# A Helical Minibinder on a Two-Helix Surface: A Case Study in Recognition

The target is a DUF4176 domain-containing protein from Eubacteriales. The surface covered here is built mainly from two helical stretches, with a strand and nearby loops closing one side. It is a mixed surface: greasy side chains form its middle, while acidic residues line its edges. The binder is an 86-residue minibinder of three helices, and helices 2 and 3 do most of the touching.

All structures and all verdicts on binding here are computed; none comes from an experiment.

Target sequence: MKSLIPAGSIVLLKNAVKRLMVIGVLQQKHSETANGIPAVYDYIGVPYPEGYIGADSAFLFNHEDIKDIVFTGFEDEEREGFLEILSTVYDSARETAEKEADETKEADETK

Starting binder: SSEMERKARKRAKELTEELLKKYKEIAEKYPEAQWIYDLLLLLLEMIKEKSKKYGWSGLTILAILKIIKTILDVAAAQVIKRAESQ

Structure prediction before any mutation:
Amino acid sequence: MKSLIPAGSIVLLKNAVKRLMVIGVLQQKHSETANGIPAVYDYIGVPYPEGYIGADSAFLFNHEDIKDIVFTGFEDEEREGFLEILSTVYDSARETAEKEADETKEADETK
Amino acid sequence: SSEMERKARKRAKELTEELLKKYKEIAEKYPEAQWIYDLLLLLLEMIKEKSKKYGWSGLTILAILKIIKTILDVAAAQVIKRAESQ
Repeated sequence: MKSLIPAGSIVLLKNAVKRLMVIGVLQQKHSETANGIPAVYDYIGVPYPEGYIGADSAFLFNHEDIKDIVFTGFEDEEREGFLEILSTVYDSARETAEKEADETKEADETK
Repeated sequence: SSEMERKARKRAKELTEELLKKYKEIAEKYPEAQWIYDLLLLLLEMIKEKSKKYGWSGLTILAILKIIKTILDVAAAQVIKRAESQ
């Protein structure tokens, strides 16, 4: 199960000096598609400490982009129930993508 | 407000019906996508169970349904693209 960090967490991304505050999870980037398939990112964040100051102040990123978790947001039983649903749908979609990639590799021949 | 809650519950019901119809039709046309419809049924039962347990508002339920739609639409696009490339 993918362990998404809570909204309200403060993170530092790899190769960055500005910290971000996580304000949402599993966000689609409408302007980005790969072969007709929409891009989905693990998090959307805004700069810390200023927060949301306009549409261009929000950043989409993945868990793998995080270097340090400076502060972990609020966690409780309700949040765990929320995450159980999200991880169920997300893990099922990820398994399908991995199966498709493996089949494509095996279907390739000669090289 | 209670008006915002009423609107959110109405939208959640409408989105649920939309998702059920969409993914049932996709599974009928592409048997390879049956698991997506089955997954949607499971997720709706989980929402019902947890909504009762935590007293979730219509706004919370609607937000979860929107995330589910986003992810299932991606999965369906991948399945359909693969099926049509045969």

Helix 2 of the binder runs along target residues Glu77 to Thr96, with Leu39, Leu43 and Met46 facing the greasy middle and Lys50 pairing with target Glu84. Helix 3 lies across target Leu26, Leu86, Val89 and Tyr90, and its far end reaches target Ile37 and Glu100. Each mutation below is made in the binder, on the best design so far, called the parent.

## Helix 3 against the loop and Val89

The first design carries Q78W, near the end of helix 3. Its affinity probably stays level with the parent's, so the parent stands. Gln78 packs on target Ile37, and Trp78 does the same. The larger aromatic ring adds no lasting contact, which may be why the prediction hardly moves.

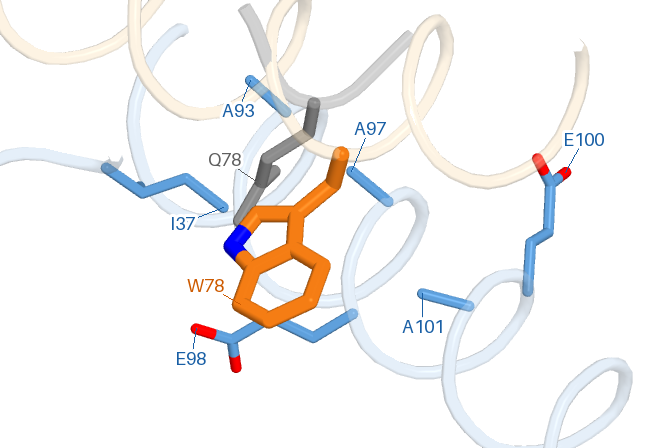
Q78W, with the old side chain in gray, the new one in orange and target residues, including Ile37 and Glu100, in blue. The close-ups each come from a single predicted structure, whose polar contacts are dashed; the text follows the consensus of the predictions, so the two can differ.

The next design carries L72V, in the middle of helix 3. Incorporating it is predicted not to alter affinity, and the parent is kept. Leu72 packs on target Val89; the shorter Val72 only grazes it, while neighboring Ile71 picks up target Leu26. Valine is still greasy, which probably suits this spot well enough.

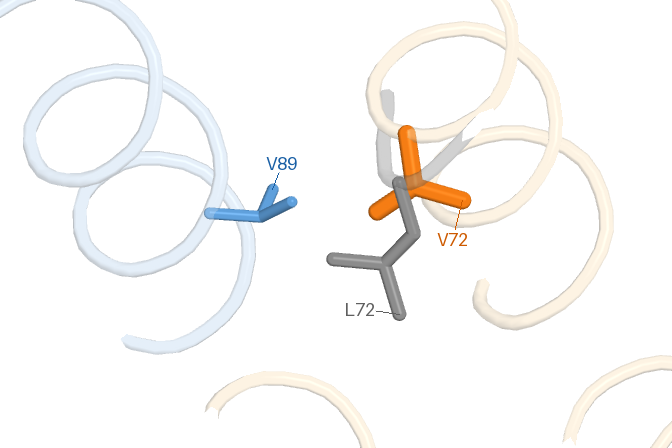
L72V beside target Val89.

## The loop between helices 2 and 3

W56F changes the loop that leads into helix 3. If we introduce it, what we should see, by prediction, is tighter binding, and this design becomes the parent. Trp56 hydrogen-bonds to target Glu78 and packs on Glu78, Gly81, Phe82 and Ile85. Phe56 gives up the hydrogen bond and Phe82 but keeps the other three. Nearby, Tyr54 gains Gly81 and Thr60 gains a hydrogen bond to Glu78, though Leu39, Met46 and Lys50 each lose a contact. A smaller aromatic ring evidently can serve here, but the contacts alone do not explain the gain.

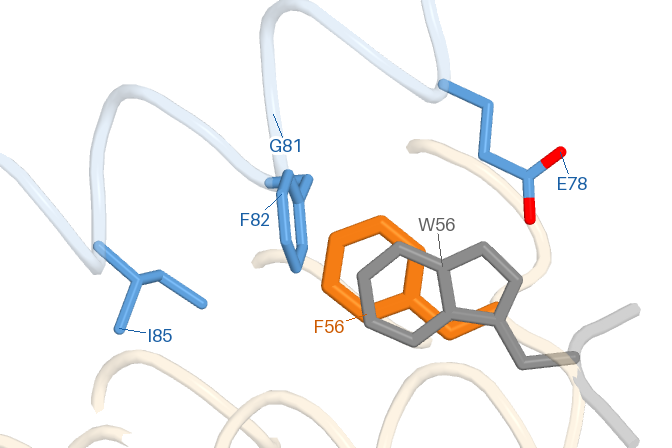
W56F beside target Glu78, Gly81, Phe82 and Ile85.

## Helix 3 from its middle to its end

This design pairs I67F with K81T, both on helix 3. Scored together, they earn a predicted verdict of detrimental, and the parent stays. Ile67 packs on target Leu26, Phe82 and Leu86. Phe67 keeps only Leu86 of these, moving onto Gln28, Val89 and Tyr90, with a hydrogen bond from its backbone to Gln28. Lys81 hydrogen-bonds to the backbone of target Asn35; Thr81 makes no steady contact. The bulkier ring and the lost lysine may both contribute, and this design cannot separate them.

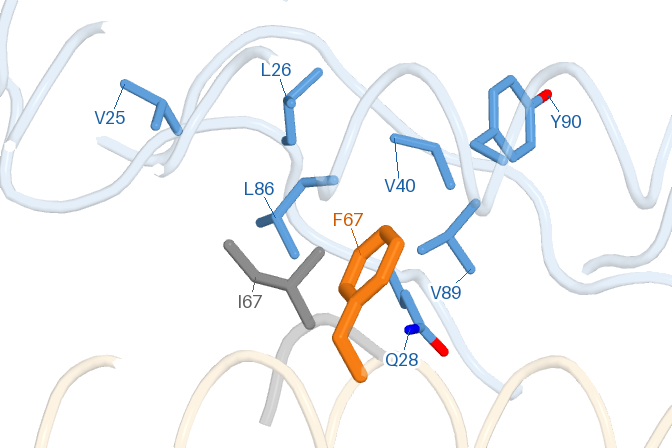
I67F beside target residues including Leu26, Gln28, Leu86 and Val89.

L72A returns to the middle of helix 3. Its affinity probably sinks far below the parent's, so the parent is unchanged. Leu72 packs on target Val89, whereas Ala72 has no steady partner, and neighboring Ile71 loses Tyr90. The likely reason is that alanine is too small to fill the greasy space that valine still partly fills.

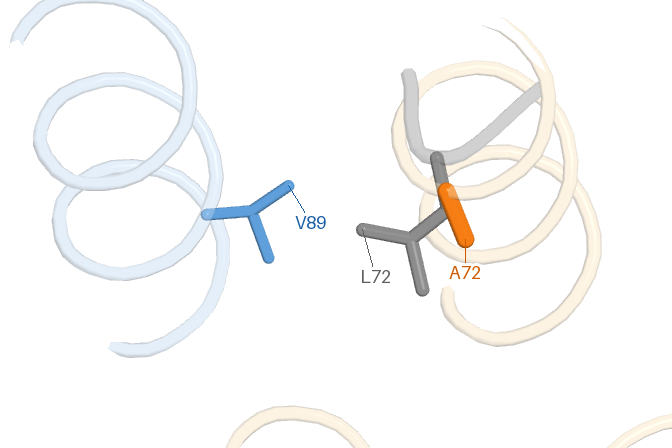
L72A beside target Val89.

S85A sits at the very end of helix 3. Incorporating it is expected to leave affinity unaltered, and the parent carries on. Neither Ser85 nor Ala85 has a steady target contact. Lys81 loses its hydrogen bond to the backbone of Asn35, at no evident cost. A small change away from the interface probably has little to act on.

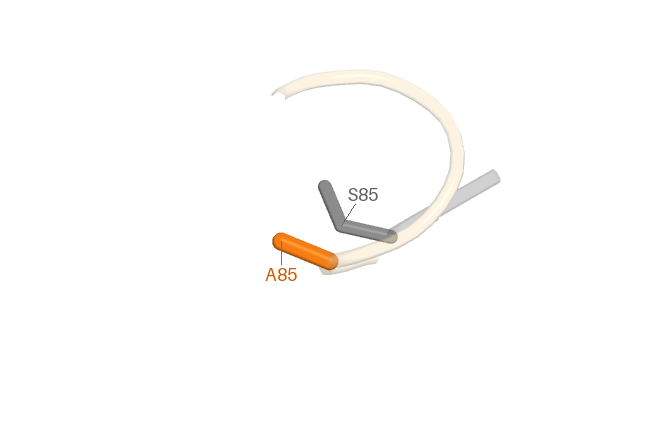
S85A, with no target residue close enough to be drawn.

## Helix 2 and the outer helix

L43G falls in the middle of helix 2. Introduce it, and what we should see is tighter binding, again by prediction; the design becomes the new parent. Leu43 packs on target Thr88 and Val89, while Gly43, with no side chain, merely brushes Ile85 and Val89. Leu39 gains Val89, and Thr60 loses its hydrogen bond to Glu78. Removing bulk may let the neighbors settle closer, but the contacts do not really account for the gain, and glycine usually weakens a helix.

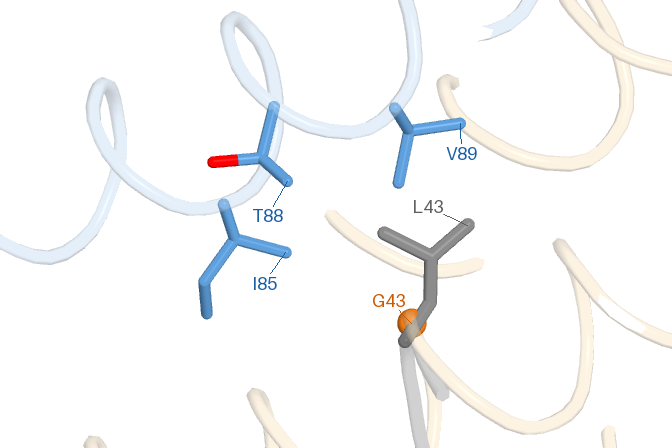
L43G beside target Ile85, Thr88 and Val89.

E5D lies on helix 1, away from the target. Scored against the parent, its predicted verdict is inconsequential, and the parent remains. Neither Glu5 nor Asp5 makes a steady contact, although Lys81 now packs on target Asn35. Both side chains are acidic, so little changes in character.

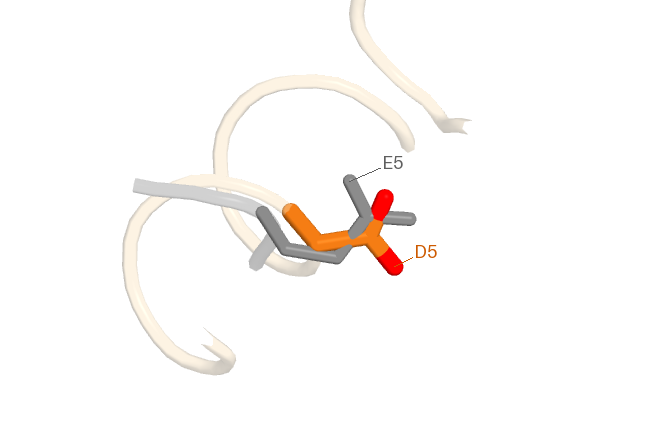
E5D, with no target residue close enough to be drawn.

## From the loop to the charged edge

F56N revisits the loop. The design's affinity probably sinks below the parent's, and the parent is retained. Phe56 packs on target Glu78, Gly81 and Ile85; Asn56 holds none of them. Ile47 also loses Ile85, Lys50 its packing on Glu84, and Tyr54 its packing on Glu78. A small polar side chain probably cannot replace the greasy surface of the ring.

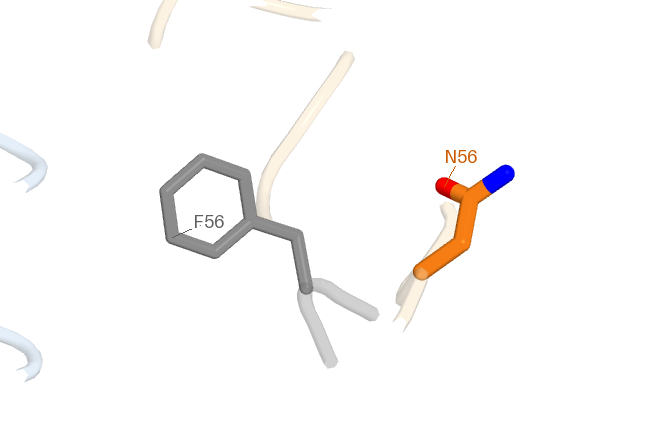
F56N, with the old binder laid onto the new pose and no target residue close enough to be drawn.

I71E places an acid in the middle of helix 3. Incorporating it is predicted to reduce affinity, so the parent stays in place. Ile71 packs on target Val89 and Tyr90, but Glu71 keeps only Tyr90. A charged side chain is probably a poor match for this greasy patch.

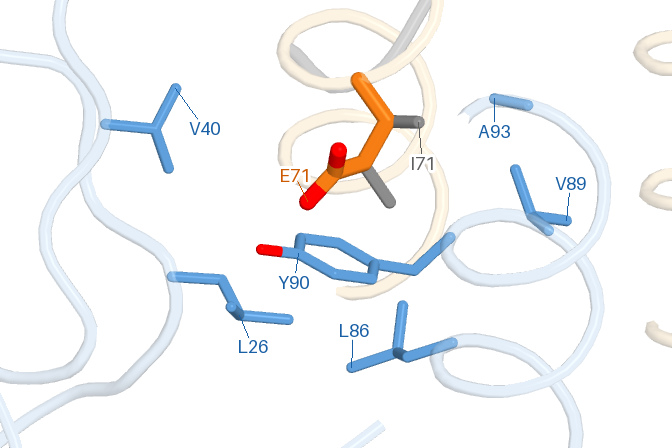
I71E beside target residues including Leu86, Val89 and Tyr90.

The next design combines E32K on helix 2 with R82K on helix 3. With both introduced, what we should see is steady binding, as modelled, and the parent holds. Residue 32 only brushes target Glu100 before and after. Arg82 forms a salt bridge with Glu100; Lys82 instead hydrogen-bonds to the backbone of Glu100 and to Thr104. Keeping a positive charge at 82 may preserve much of what matters, though the two mutations are not tested apart.

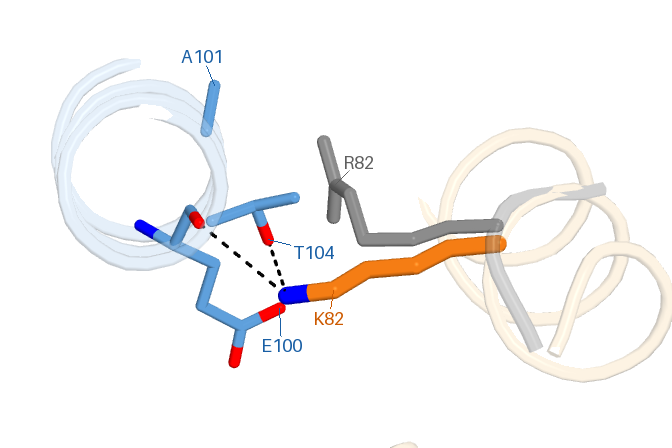
R82K beside target Glu100, Ala101 and Thr104.

## Where helix 3 begins, and the greasy middle

T60Q sits near the start of helix 3. Scored against the parent, the design draws a predicted verdict of detrimental, and the parent is kept. Thr60 lightly touches target Glu78 and Phe82, while Gln60 packs on Glu78. In exchange, Tyr54 and Phe56 both lose Glu78. The longer side chain may crowd out the two aromatic ones.

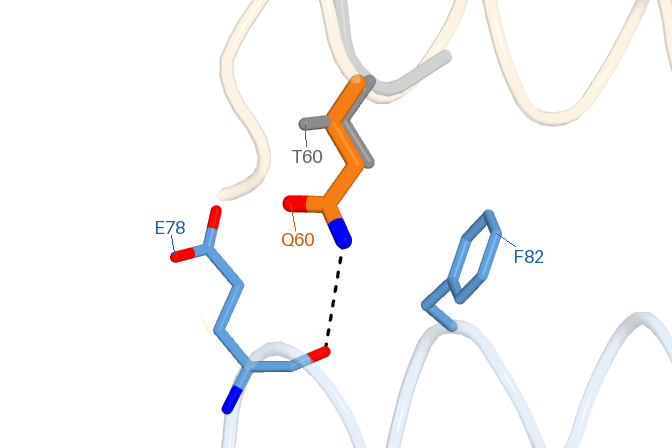
T60Q beside target Glu78 and Phe82.

I71W puts a large ring where Ile71 packs on target Val89 and Tyr90. Its affinity probably sinks far below the parent's, which therefore stands. Trp71 keeps both contacts and adds Pro38, Val40 and Leu86, yet Ile67 loses Leu26 and Tyr54 loses Glu78. More contact is not better here; the ring is probably too bulky for its surroundings.

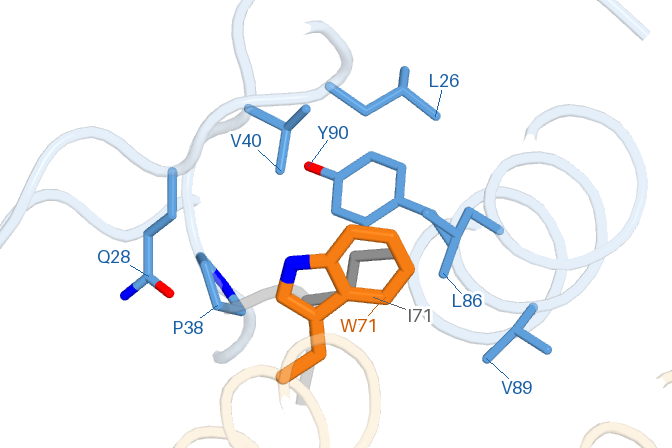
I71W beside target residues including Pro38, Val40, Val89 and Tyr90.

Another design joins M46W on helix 2 with I64H on helix 3. Incorporating the pair is predicted to reduce affinity greatly, and the parent is unchanged. Met46 packs on target Ile85 and Thr88, and Ile64 on Phe82 and Ile85. The model gives no trustworthy placement for the mutated design, so its contacts cannot explain the loss, nor can it be assigned to either mutation.

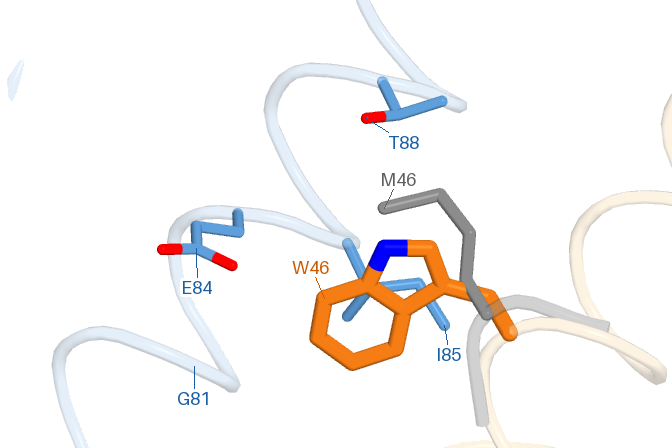
M46W beside target Gly81, Glu84, Ile85 and Thr88.

I47V trims a side chain on helix 2. If we introduce it, what we should see is steady binding, by prediction, and the parent stays. Ile47 and Val47 both pack on target Ile85. The two are alike in greasy character, which probably explains the even result.

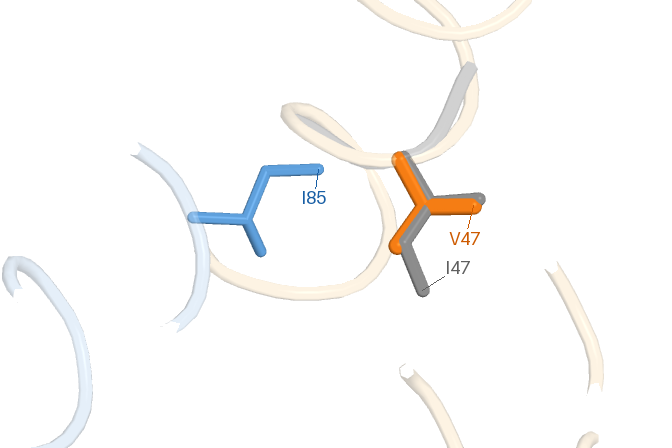
I47V beside target Ile85.

## Helix 3 beside Ile37

This design combines Q78E and K81V, one helical turn apart on helix 3. Scored together, they receive a predicted verdict of beneficial, and the design becomes the parent. Gln78 packs on target Ile37; Glu78 keeps that contact and adds a salt bridge with target Arg94. Lys81 only skims Ile37, whereas Val81 packs on it. Opposite charges at one position and a greasy match at the other plausibly both help, but their shares are unknown.

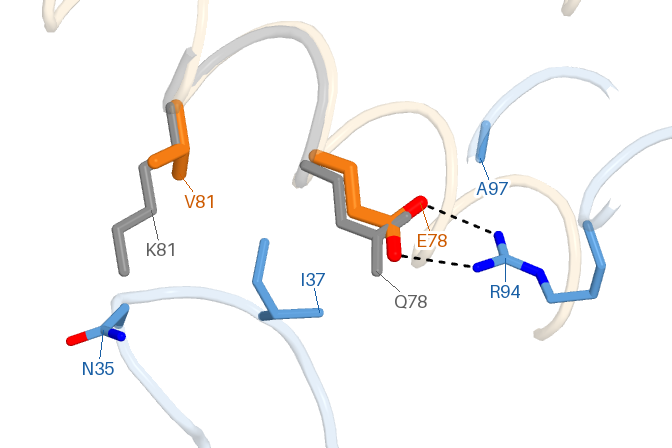
Q78E and K81V beside target Asn35, Ile37, Arg94 and Ala97.

That last parent is the best design overall. It carries L43G, W56F, Q78E and K81V, and is predicted to bind far better than the starting binder.

Final binder: SSEMERKARKRAKELTEELLKKYKEIAEKYPEAQWIYDLLLLGLEMIKEKSKKYGFSGLTILAILKIIKTILDVAAAEVIVRAESQ

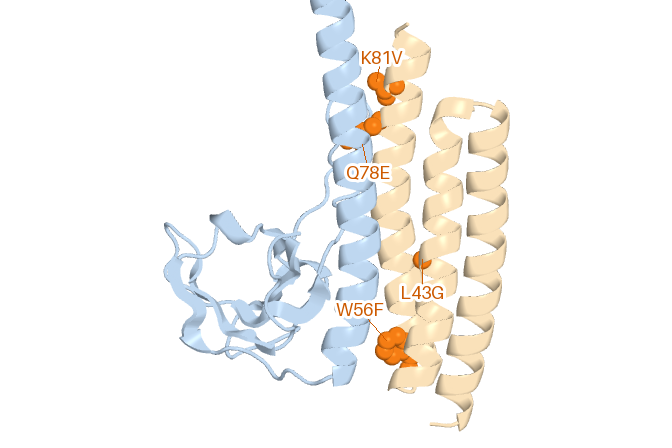
The whole final complex, with the target in pale blue, the binder in pale orange and the side chains that differ from the start as orange spheres.

## What this target wants from a binder

The predictions favor a greasy core with charges at its rim. On helix 3, position 71 favors isoleucine over glutamate or tryptophan against target Val89 and Tyr90. Position 72 accepts leucine or valine, but not alanine. Isoleucine at 67 is the safer choice, though phenylalanine was tried only alongside K81T.

In the loop, position 56 favors phenylalanine over tryptophan, and asparagine is to be avoided. Position 60 favors a small threonine over glutamine, leaving target Glu78 to the aromatic neighbors. On helix 2, position 47 accepts isoleucine or valine, and 43 favors glycine over leucine for reasons that remain unclear. Met46 and Ile64 are best left alone together, since changing both is costly.

At the rim, Lys50 pairs with target Glu84, and a basic residue at 82 suits target Glu100. Glutamate at 78, facing Arg94, and valine at 81, on Ile37, are favored as a pair. Above all, avoid polar or oversized side chains in the greasy middle, and do not judge a mutation by its number of contacts alone.